The target was a DUF6129 domain-containing protein from Betaproteobacteria.

Target sequence, possibly a single domain: MISNDILGAVAAMVSEQGAGEAVVSTMRVRWPNLRFTYCSDDDMPPRLGPALTGPGFNLYLIANGDHCLALTKDPDVAIGVVVAEVVED

Starting antibody Fv, numbered sequentially along each chain: VH: EVKLVESGGGLVQPGGSLRLSCATSGFNPLFTNEAWVRQPPGKALEWLAFIQNIAGFITTDYSASVKGRFTISRDNSQSILYLQMNTLRAEDSATYYCARPGDDEEPFPYWGQGTLVTVSA VL: QVLMTQTPLSLPVSLGDQASISCRSSQSLLDSDGDNMLEWYLQKPGQSPKLLIYKASNRASGVPDRFSGSGSGTDFTLKISRVEAEDLGVYYCFQGMKFPWTFGGGTKLEIK

Backbone model:
């Protein structure tokens, strides 16, 4: 479960520090029971859009499915966040 | 396009080790679900191992018959899926396949041609 | 572990016949989204397995509409409305609901 307060805090951290492994490492310390990873938004599959968009980044949620990990938009089942960097031309 | 090619099979003595490789192409390495399946000659298919990568989160699981002896792994920089097989037994003799998902939630439409492993004294 | 029981083990047919293959699981394959995590594969002689049906009833890309899957929970059926020579081989059901994932024992479709 990932509250709106946690999502807002994650988005603020990315806005302040920039998308990257450094900010994600800080998130892992702050929320040790949640999972965090970083990638390019270009690598995200097009079928499911982001749970939250911000300047230069998208946030996606990860949940335990019945049989494996899955992307979700439902924060109530979420166990982790993907910080996806959006590179402007 | 997605393509899978297994290699590394051969003849090995009981108690020995082999590493199978599955060269993969045409996929996003950050969103993979890959499996190893074997088939002893004239017998049914048997699922062995699974590796999932979702944006850097890695999950593995194994059949009871191989857990503790076999290890599934992946080298994303080379696009190679591995199966490390240790402590091999005669009952591990089979054709070994790698398989991966397709688009639109198809679980395993893509399979390699298989590589034969024979465990014999 | 989830046991997958296929019947019959061998199914002799004439070309053009309807064929029906049963798969029974020891536990429900219905997930929390309402999907049945049941797949059907065909392995033709000397070939790798080919996905036919996923989620019990969805045809995979390129699979002819003479193949249909049905069932829910623990009882599943694959039907072939008009068997063609290219349909001969061994059919496997597979559950992807619970680790370890398991195949059925196979059903050989052959000319009588």
């Amino acid at each position: 479960m990932i509250s709106n307060d946690i999502l807002g805090a994650v988005a603020a951290m990315v806005s302040e520090q920039g998308a990257g492994e450094a900010v994600v490492s800080t998130m892992r310390v702050r929320w040790p029971n949640l999972r965090f990873t970083y990638c390019s938004d270009d690598d995200m599959p097009p079928r499911l859009g982001p749970a939250l968009t911000g300047p230069g980044f998208n946030l996606y949620l990860i949940a335990n499915g019945d049989h494996c990990l899955a992307l979700t938009k439902d924060p109530d089942v979420a166990i982790g966040v993907v910080v996806a960097e959006v590179v402007e031309d | 396009e997605v393509k899978l090619v297994e290699s590394g099979g051969g003849l090995v003595q009981p108690g020995g080790s082999l590493r199978l490789s599955c060269a993969t192409s045409g996929f996003n390495p950050l969103f993979t679900n890959e499996a190893w399946v074997r088939q002893p000659p004239g017998k049914a298919l048997e699922w062995l191992a699974f590796i999932q990568n979702i944006a850097g989160f890695i999950t593995t699981d194994y059949s009871a018959s191989v857990k503790g002896r076999f290890t599934i792994s992946r080298d994303n920089s080379q696009s190679i899926l591995y199966l490390q097989m240790n402590t091999l037994r005669a009952e591990d003799s089979a054709t070994y396949y790698c398989a991966r998902p397709g688009d639109d939630e198809e679980p395993f439409p893509y399979w390699g041609q298989g590589t034969l492993v024979t465990v014999s004294a | 572990q989830v046991l997958m029981t296929q019947t019959p083990l061998s199914l002799p047919v004439s070309l053009g016949d309807q064929a029906s293959i049963s798969c029974r699981s020891s536990q429900s394959l219905l997930d929390s989204d309402g999907d049945n995590m049941l797949e059907w594969y065909l392995q033709k002689p000397g070939q790798s397995p080919k996905l036919l049906i996923y989620k019990a009833s969805n045809r995979a890309s390129g699979v002819p509409d003479r193949f249909s899957g049905s069932g829910s929970g623990t009882d599943f059926t694959l039907k072939i409305s008009r068997v063609e020579a290219e349909d001969l081989g061994v059919y496997y059901c597979f559950q992807g609901m619970k680790f370890p994932w398991t195949f059925g024992g196979g059903t050989k479709l052959e000319i009588k």

None of these binders was made or assayed, and all structures and binding effects are computational predictions.

## Heavy-chain G102E and P107A

The first variant combined G102E and P107A in CDR-H3, where neither Gly102 nor Pro107 had steady contact with the target. The pair was predicted to strengthen binding and became the running best. Neither new residue made steady contact either, so any benefit was probably indirect, perhaps through loop shape, and could not be assigned to one substitution.

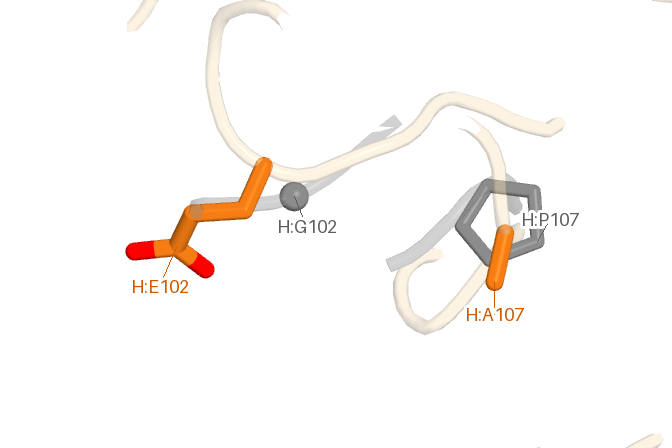
Heavy-chain G102E and P107A, with old side chains gray and new ones orange; target residues, blue in the close-ups, are too distant to appear here. Dashes in these pictures mark polar contacts in a single prediction; only those that persist from model to model count as bonds in the text.

## Light-chain D31S

D31S replaced a CDR-L1 aspartate that hydrogen-bonded to the target's His67 and rested against its like-charged Asp66. The substitution was predicted to weaken binding. Ser31 only grazed Asp66 and lacked the hydrogen bond, suggesting that the interaction with His67 was worth more than relief from charge repulsion.

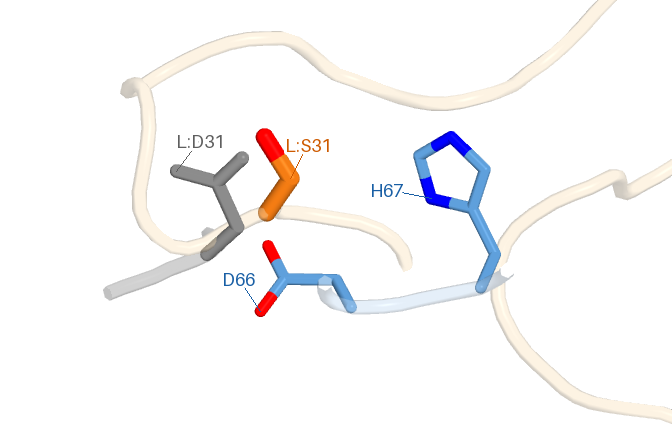
Light-chain D31S beside target Asp66 and His67.

## Heavy-chain A55V and light-chain F99S

A55V enlarged a CDR-H2 residue that lay against target Val82 and hydrogen-bonded through its backbone to Thr37, while F99S removed a CDR-L3 ring that brushed His67. Predicted binding strengthened, and both were carried forward. Val55 kept alanine's contacts and also reached Cys39, whereas Ser99 had no steady partner. Fuller packing against the target's strands was a plausible cause, although neither substitution was tried alone.

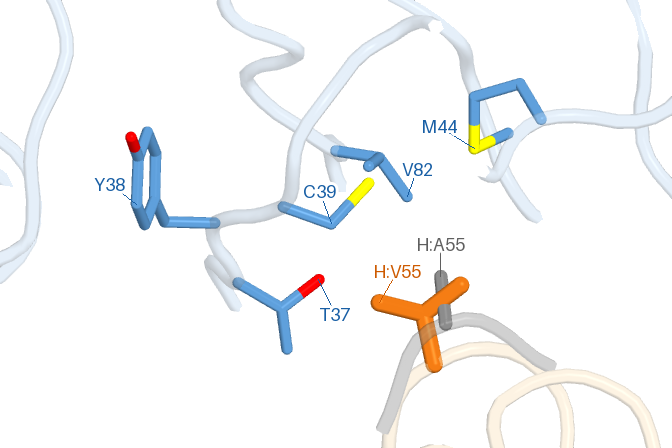
Heavy-chain A55V among target Thr37, Cys39, Met44 and Val82.

## Light-chain M97R and W101R

M97R and W101R placed arginines in CDR-L3, where Met97 had lightly touched target Asp66 and His67, and Trp101 had grazed His67. The variant was predicted to leave binding about the same and was set aside. Arg97 formed a salt bridge with Asp66, and Arg101 hydrogen-bonded to the His67 backbone. These favorable-looking contacts may have been offset by the cost of desolvating the new charges or placing them close together.

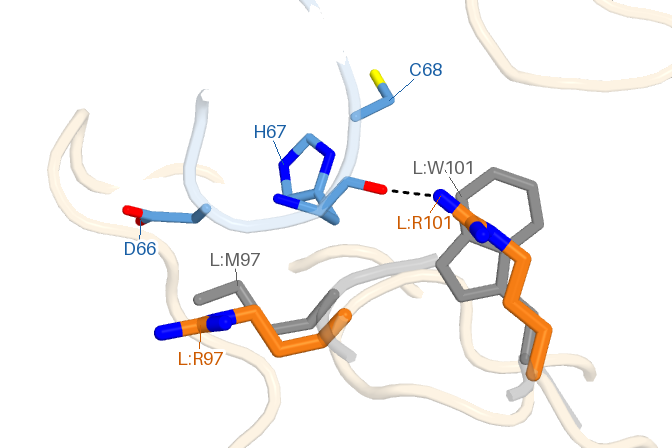
Light-chain M97R and W101R near target Asp66, His67 and Cys68.

## Heavy-chain V55T

V55T put a hydroxyl on the side chain that sat against target Cys39 and Val82. Little change in binding was predicted, and valine stayed. Thr55 kept the backbone hydrogen bond and added a side-chain one to Thr37, but lost contact with Cys39. The polar gain and the packing loss may have balanced.

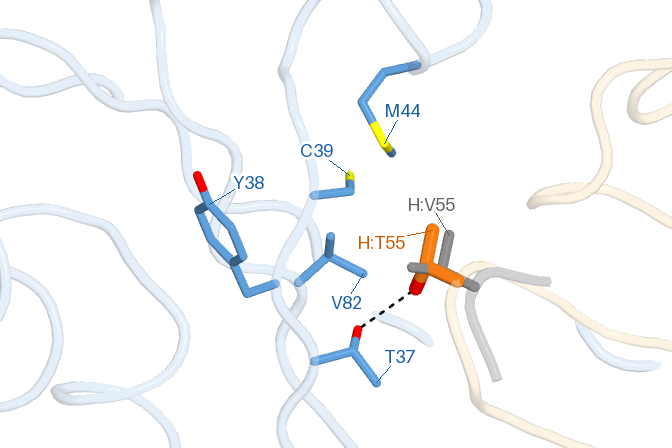
Heavy-chain V55T among target Thr37, Cys39, Met44 and Val82.

## Light-chain W101R

W101R was next made alone, again replacing the tryptophan at the edge of target His67. It was predicted to strengthen binding and joined the running best. Arg101 lay against His67 and hydrogen-bonded to its backbone, probably because a long, flexible donor could reach a carbonyl that the rigid indole could not. Comparison with the earlier pair implied that M97R had cancelled this benefit despite its salt bridge.

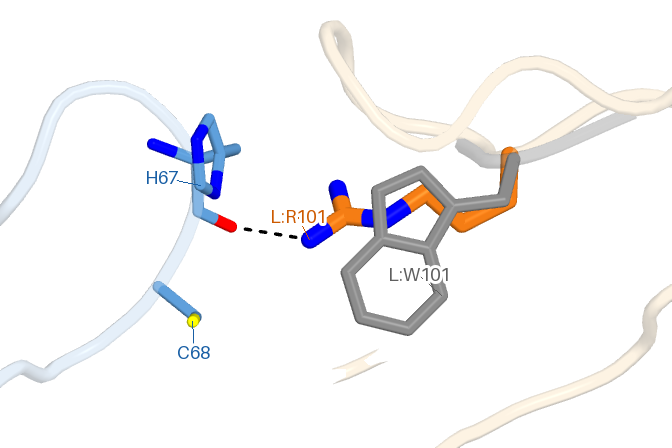
Light-chain W101R beside target His67 and Cys68.

## Light-chain G96L

G96L added bulk to a CDR-L3 position in marginal contact with target His67. Predicted binding was essentially unchanged, so glycine was retained. Leu96 came no further into the interface, and light-chain Arg101 lost its packing against His67. The larger side chain apparently found no useful surface to cover.

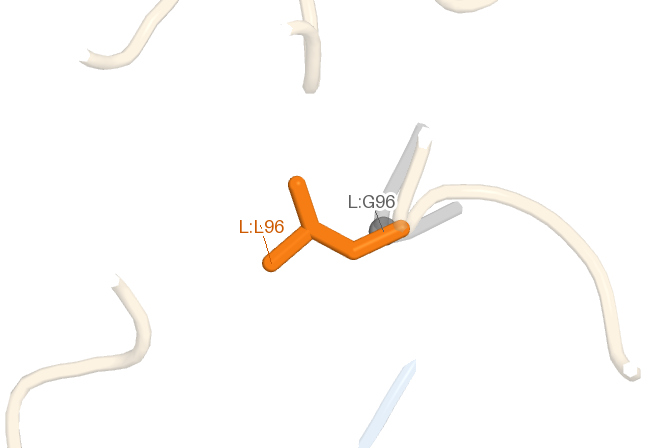
Light-chain G96L, with no target residue near enough to be drawn.

## Heavy-chain I58M and light-chain S32E

I58M altered a CDR-H2 residue that skimmed target Arg35 and Leu69, and S32E replaced a CDR-L1 serine whose backbone and side chain both hydrogen-bonded to Asp66. Together they were predicted to weaken binding and were dropped. Met58 remained peripheral. Glu32 kept the backbone bond but set a negative charge beside Asp66 in place of the hydroxyl donor, making it the likelier cause, though it was not isolated.

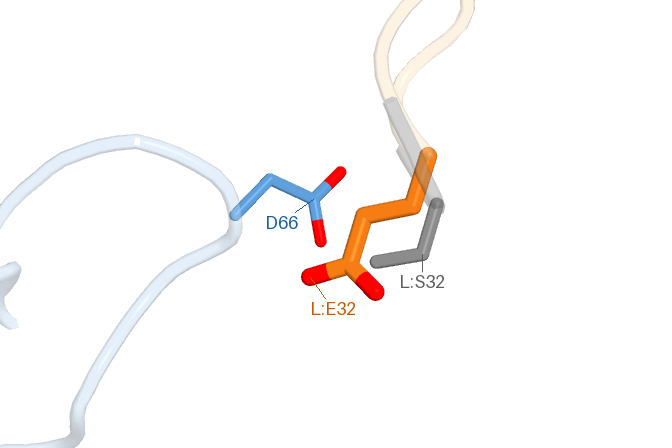
Light-chain S32E beside target Asp66.

## Light-chain D31Y

D31Y introduced an aromatic ring where aspartate touched target Asp66 and hydrogen-bonded to His67. This variant was predicted to weaken binding greatly. Tyr31 lay against His67 without the hydrogen bond, and neighboring light-chain Ser32 lost its bonds to Asp66. The ring probably pushed CDR-L1 out of register with the target loop.

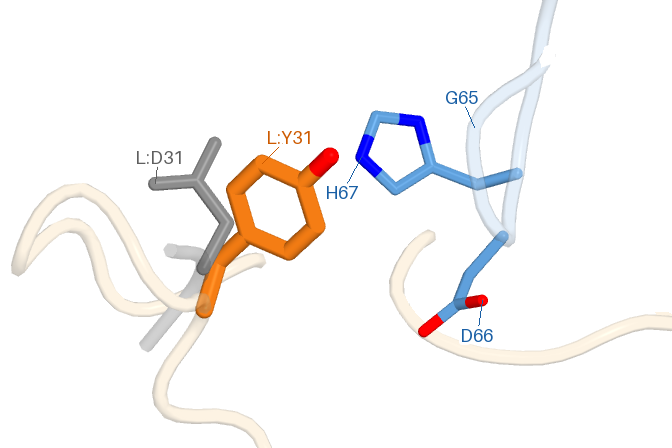
Light-chain D31Y near target Gly65, Asp66 and His67.

## Heavy-chain V55T and light-chain D31E

V55T, at a valine now contacting target Cys39, Met44 and Val82, was paired with D31E, which lengthened the acid beside Asp66 and His67. The prediction was for weaker binding, and neither was kept. Thr55 again bonded to Thr37 but lost Met44. Glu31 preserved the hydrogen bond to His67, yet both it and light-chain Arg101 ceased to pack against that residue. Because V55T alone had been neutral, the longer acid was the likelier culprit, suggesting that reach mattered as well as charge.

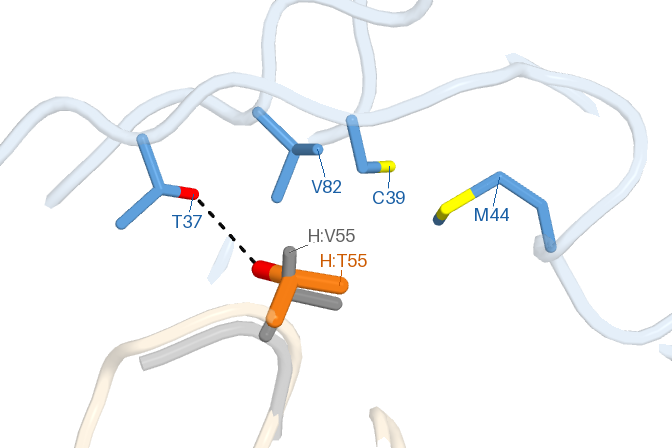
Heavy-chain V55T among target Thr37, Cys39, Met44 and Val82.

## Light-chain R101E

R101E reversed the charge of the residue that lay along target His67 and bonded to its backbone. Binding was predicted to weaken, and arginine remained. Glu101 made only glancing contact with His67. Like the original tryptophan, it formed no bond to the backbone, consistent with a preference here for a far-reaching donor.

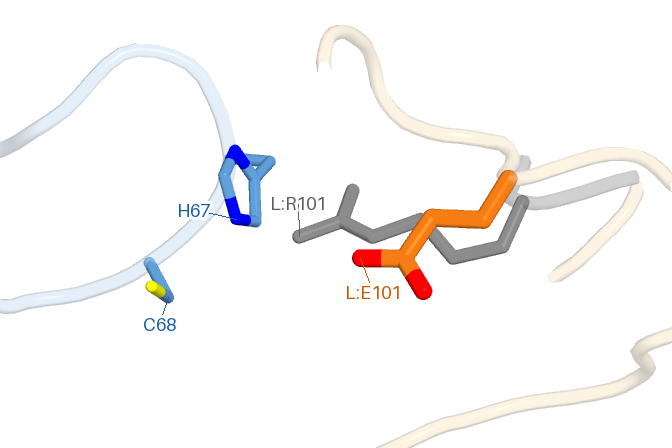
Light-chain R101E beside target His67 and Cys68.

## Heavy-chain E105G and light-chain D31H

E105G removed a CDR-H3 side chain in slight contact with target Arg47, and D31H replaced the aspartate bonded to His67. The combination was predicted to weaken binding sharply and was discarded. Gly105 had no steady contact, His31 only brushed His67, and heavy-chain Glu106 lost its hold on His67 and Cys68. A poorly fitting ring at light-chain position 31 and a looser CDR-H3 could both have contributed.

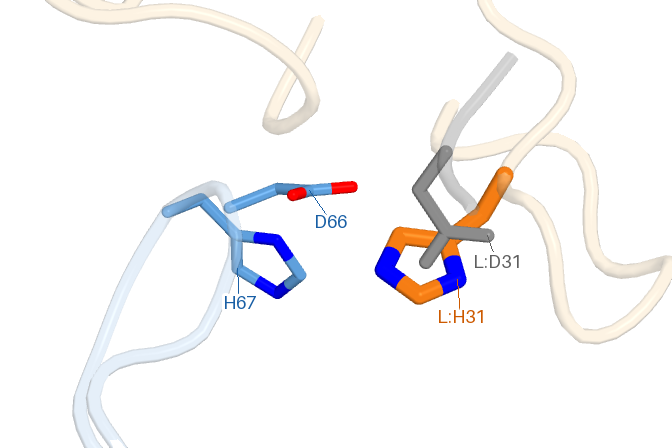
Light-chain D31H beside target Asp66 and His67.

## Heavy-chain N28D

N28D converted a CDR-H1 amide, hydrogen-bonded to the backbone of target Asp43, into a carboxylate. Weaker binding was predicted, so asparagine stayed. Asp28 lost the bond and brought a like charge close to Asp43. Despite their similar shapes, the amide's ability to donate a hydrogen bond without adding charge probably made the difference.

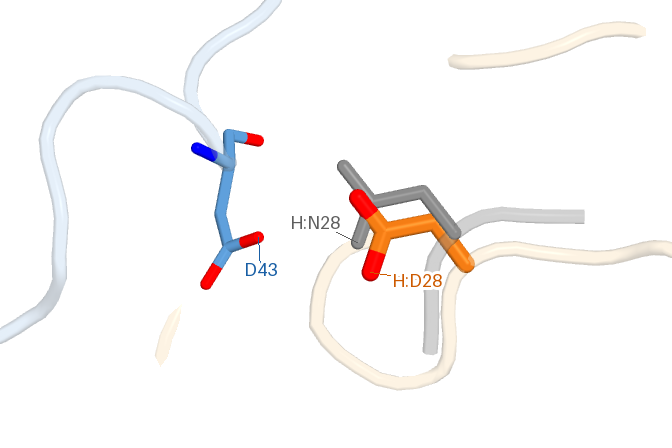
Heavy-chain N28D beside target Asp43.

## Heavy-chain V55T with light-chain Arg101

V55T was tried alone on the current running best, in which valine contacted target Cys39, Met44 and Val82. Predicted binding hardly moved, and the substitution was not adopted. Thr55 gained its side-chain bond to Thr37 but lost Met44, while heavy-chain Gly56 lost a backbone bond to Arg35. The site appeared to accept either small branched residue.

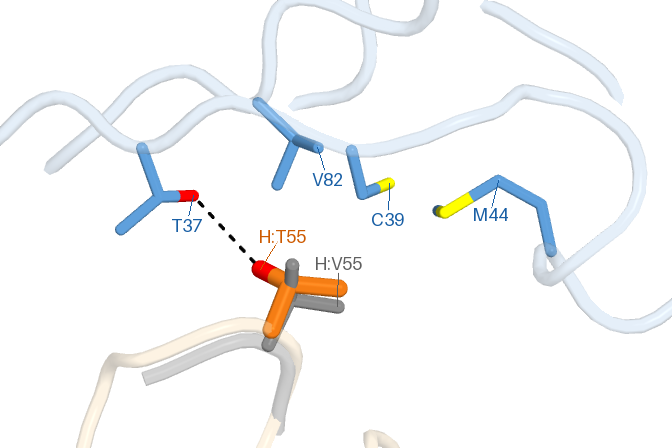
Heavy-chain V55T among target Thr37, Cys39, Met44 and Val82.

## Light-chain D31T

D31T exchanged the aspartate against target Asp66 and His67 for a neutral, branched residue. It was predicted to weaken binding and was rejected. Thr31 still touched Asp66 but no longer engaged His67. As with serine, removing the repulsion apparently did not compensate for losing the histidine.

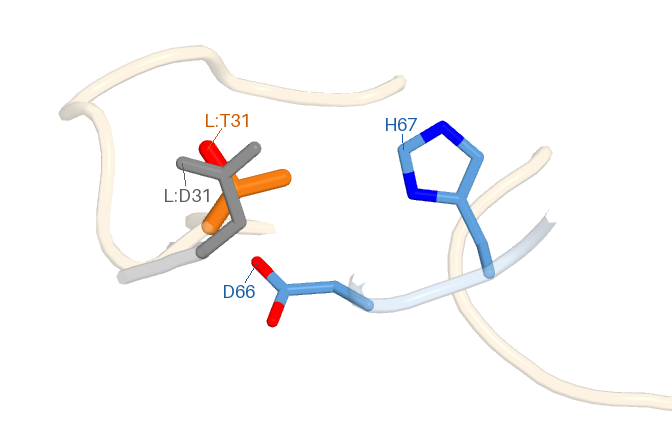
Light-chain D31T beside target Asp66 and His67.

## Heavy-chain P101A

P101A replaced a CDR-H3 proline that had no steady target contact. The substitution was predicted to strengthen binding and was retained. Ala101 also made no steady contact, while heavy-chain Phe31 gained packing against target Leu48 and heavy-chain Ile54 lost Ala70. Releasing the proline's constraint may have let nearby loops settle, but the contacts gave no clear explanation.

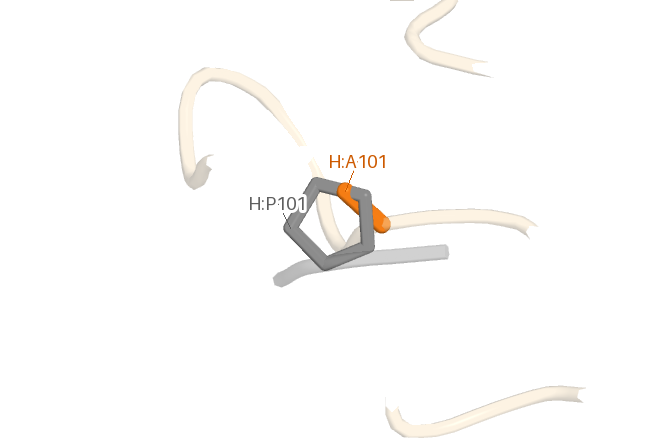
Heavy-chain P101A, with no target residue near enough to be drawn.

## The final design and the target's preferences

The best design carried heavy-chain A55V, P101A, G102E and P107A with light-chain F99S and W101R. It was predicted to bind far more strongly than the starting antibody, with a confidently modelled interface.

Final sequence: VH: EVKLVESGGGLVQPGGSLRLSCATSGFNPLFTNEAWVRQPPGKALEWLAFIQNIVGFITTDYSASVKGRFTISRDNSQSILYLQMNTLRAEDSATYYCARAEDDEEAFPYWGQGTLVTVSA VL: QVLMTQTPLSLPVSLGDQASISCRSSQSLLDSDGDNMLEWYLQKPGQSPKLLIYKASNRASGVPDRFSGSGSGTDFTLKISRVEAEDLGVYYCFQGMKSPRTFGGGTKLEIK

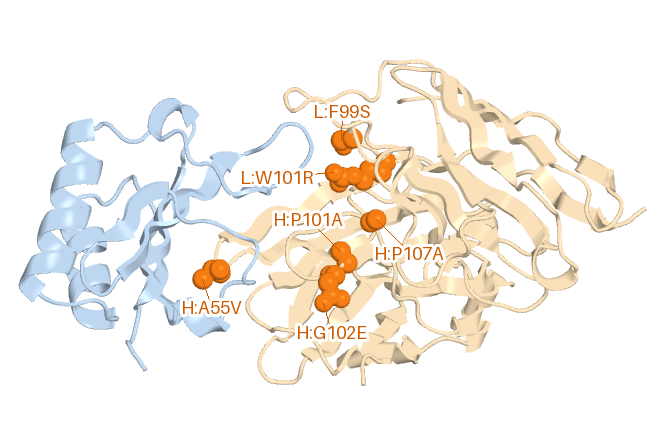
The final complex, with the target pale blue, the binder pale orange and side chains that differ from the start as orange spheres.

The predictions favored a precise polar fit around the target's Asp66–His67 loop. Light-chain Asp31 outperformed every alternative despite the nearby like charge, Ser32 supplied hydrogen bonds to Asp66, and Arg101 reached the His67 backbone. At target Asp43, the neutral donor of heavy-chain Asn28 was preferred to an acid.

The target's strands were covered largely by hydrophobic CDR-H2 residues. Heavy-chain position 55 suited a small branched side chain against Cys39 and Val82, with backbone bonds from positions 55 and 56 to Thr37 and Arg35. Heavy-chain Ile54 and Phe57, never varied, covered Ile62 and its surroundings, while Gln52 bonded to the Leu69 backbone and Phe31 lay against Met44, Pro45 and Leu48.

In the final CDR-H3, heavy-chain Asp104 and Glu105 formed salt bridges with target Arg47, and Glu106 bonded to His67. Variants replacing this loop's prolines with alanine were favored, probably for indirect reasons.

The predictions argued against replacing light-chain Asp31, especially with a ring, and against acids at heavy-chain position 28, light-chain position 101 and probably light-chain position 32. Nor was an added polar contact sufficient in itself, as neither heavy-chain Thr55 nor light-chain Arg97 improved predicted binding.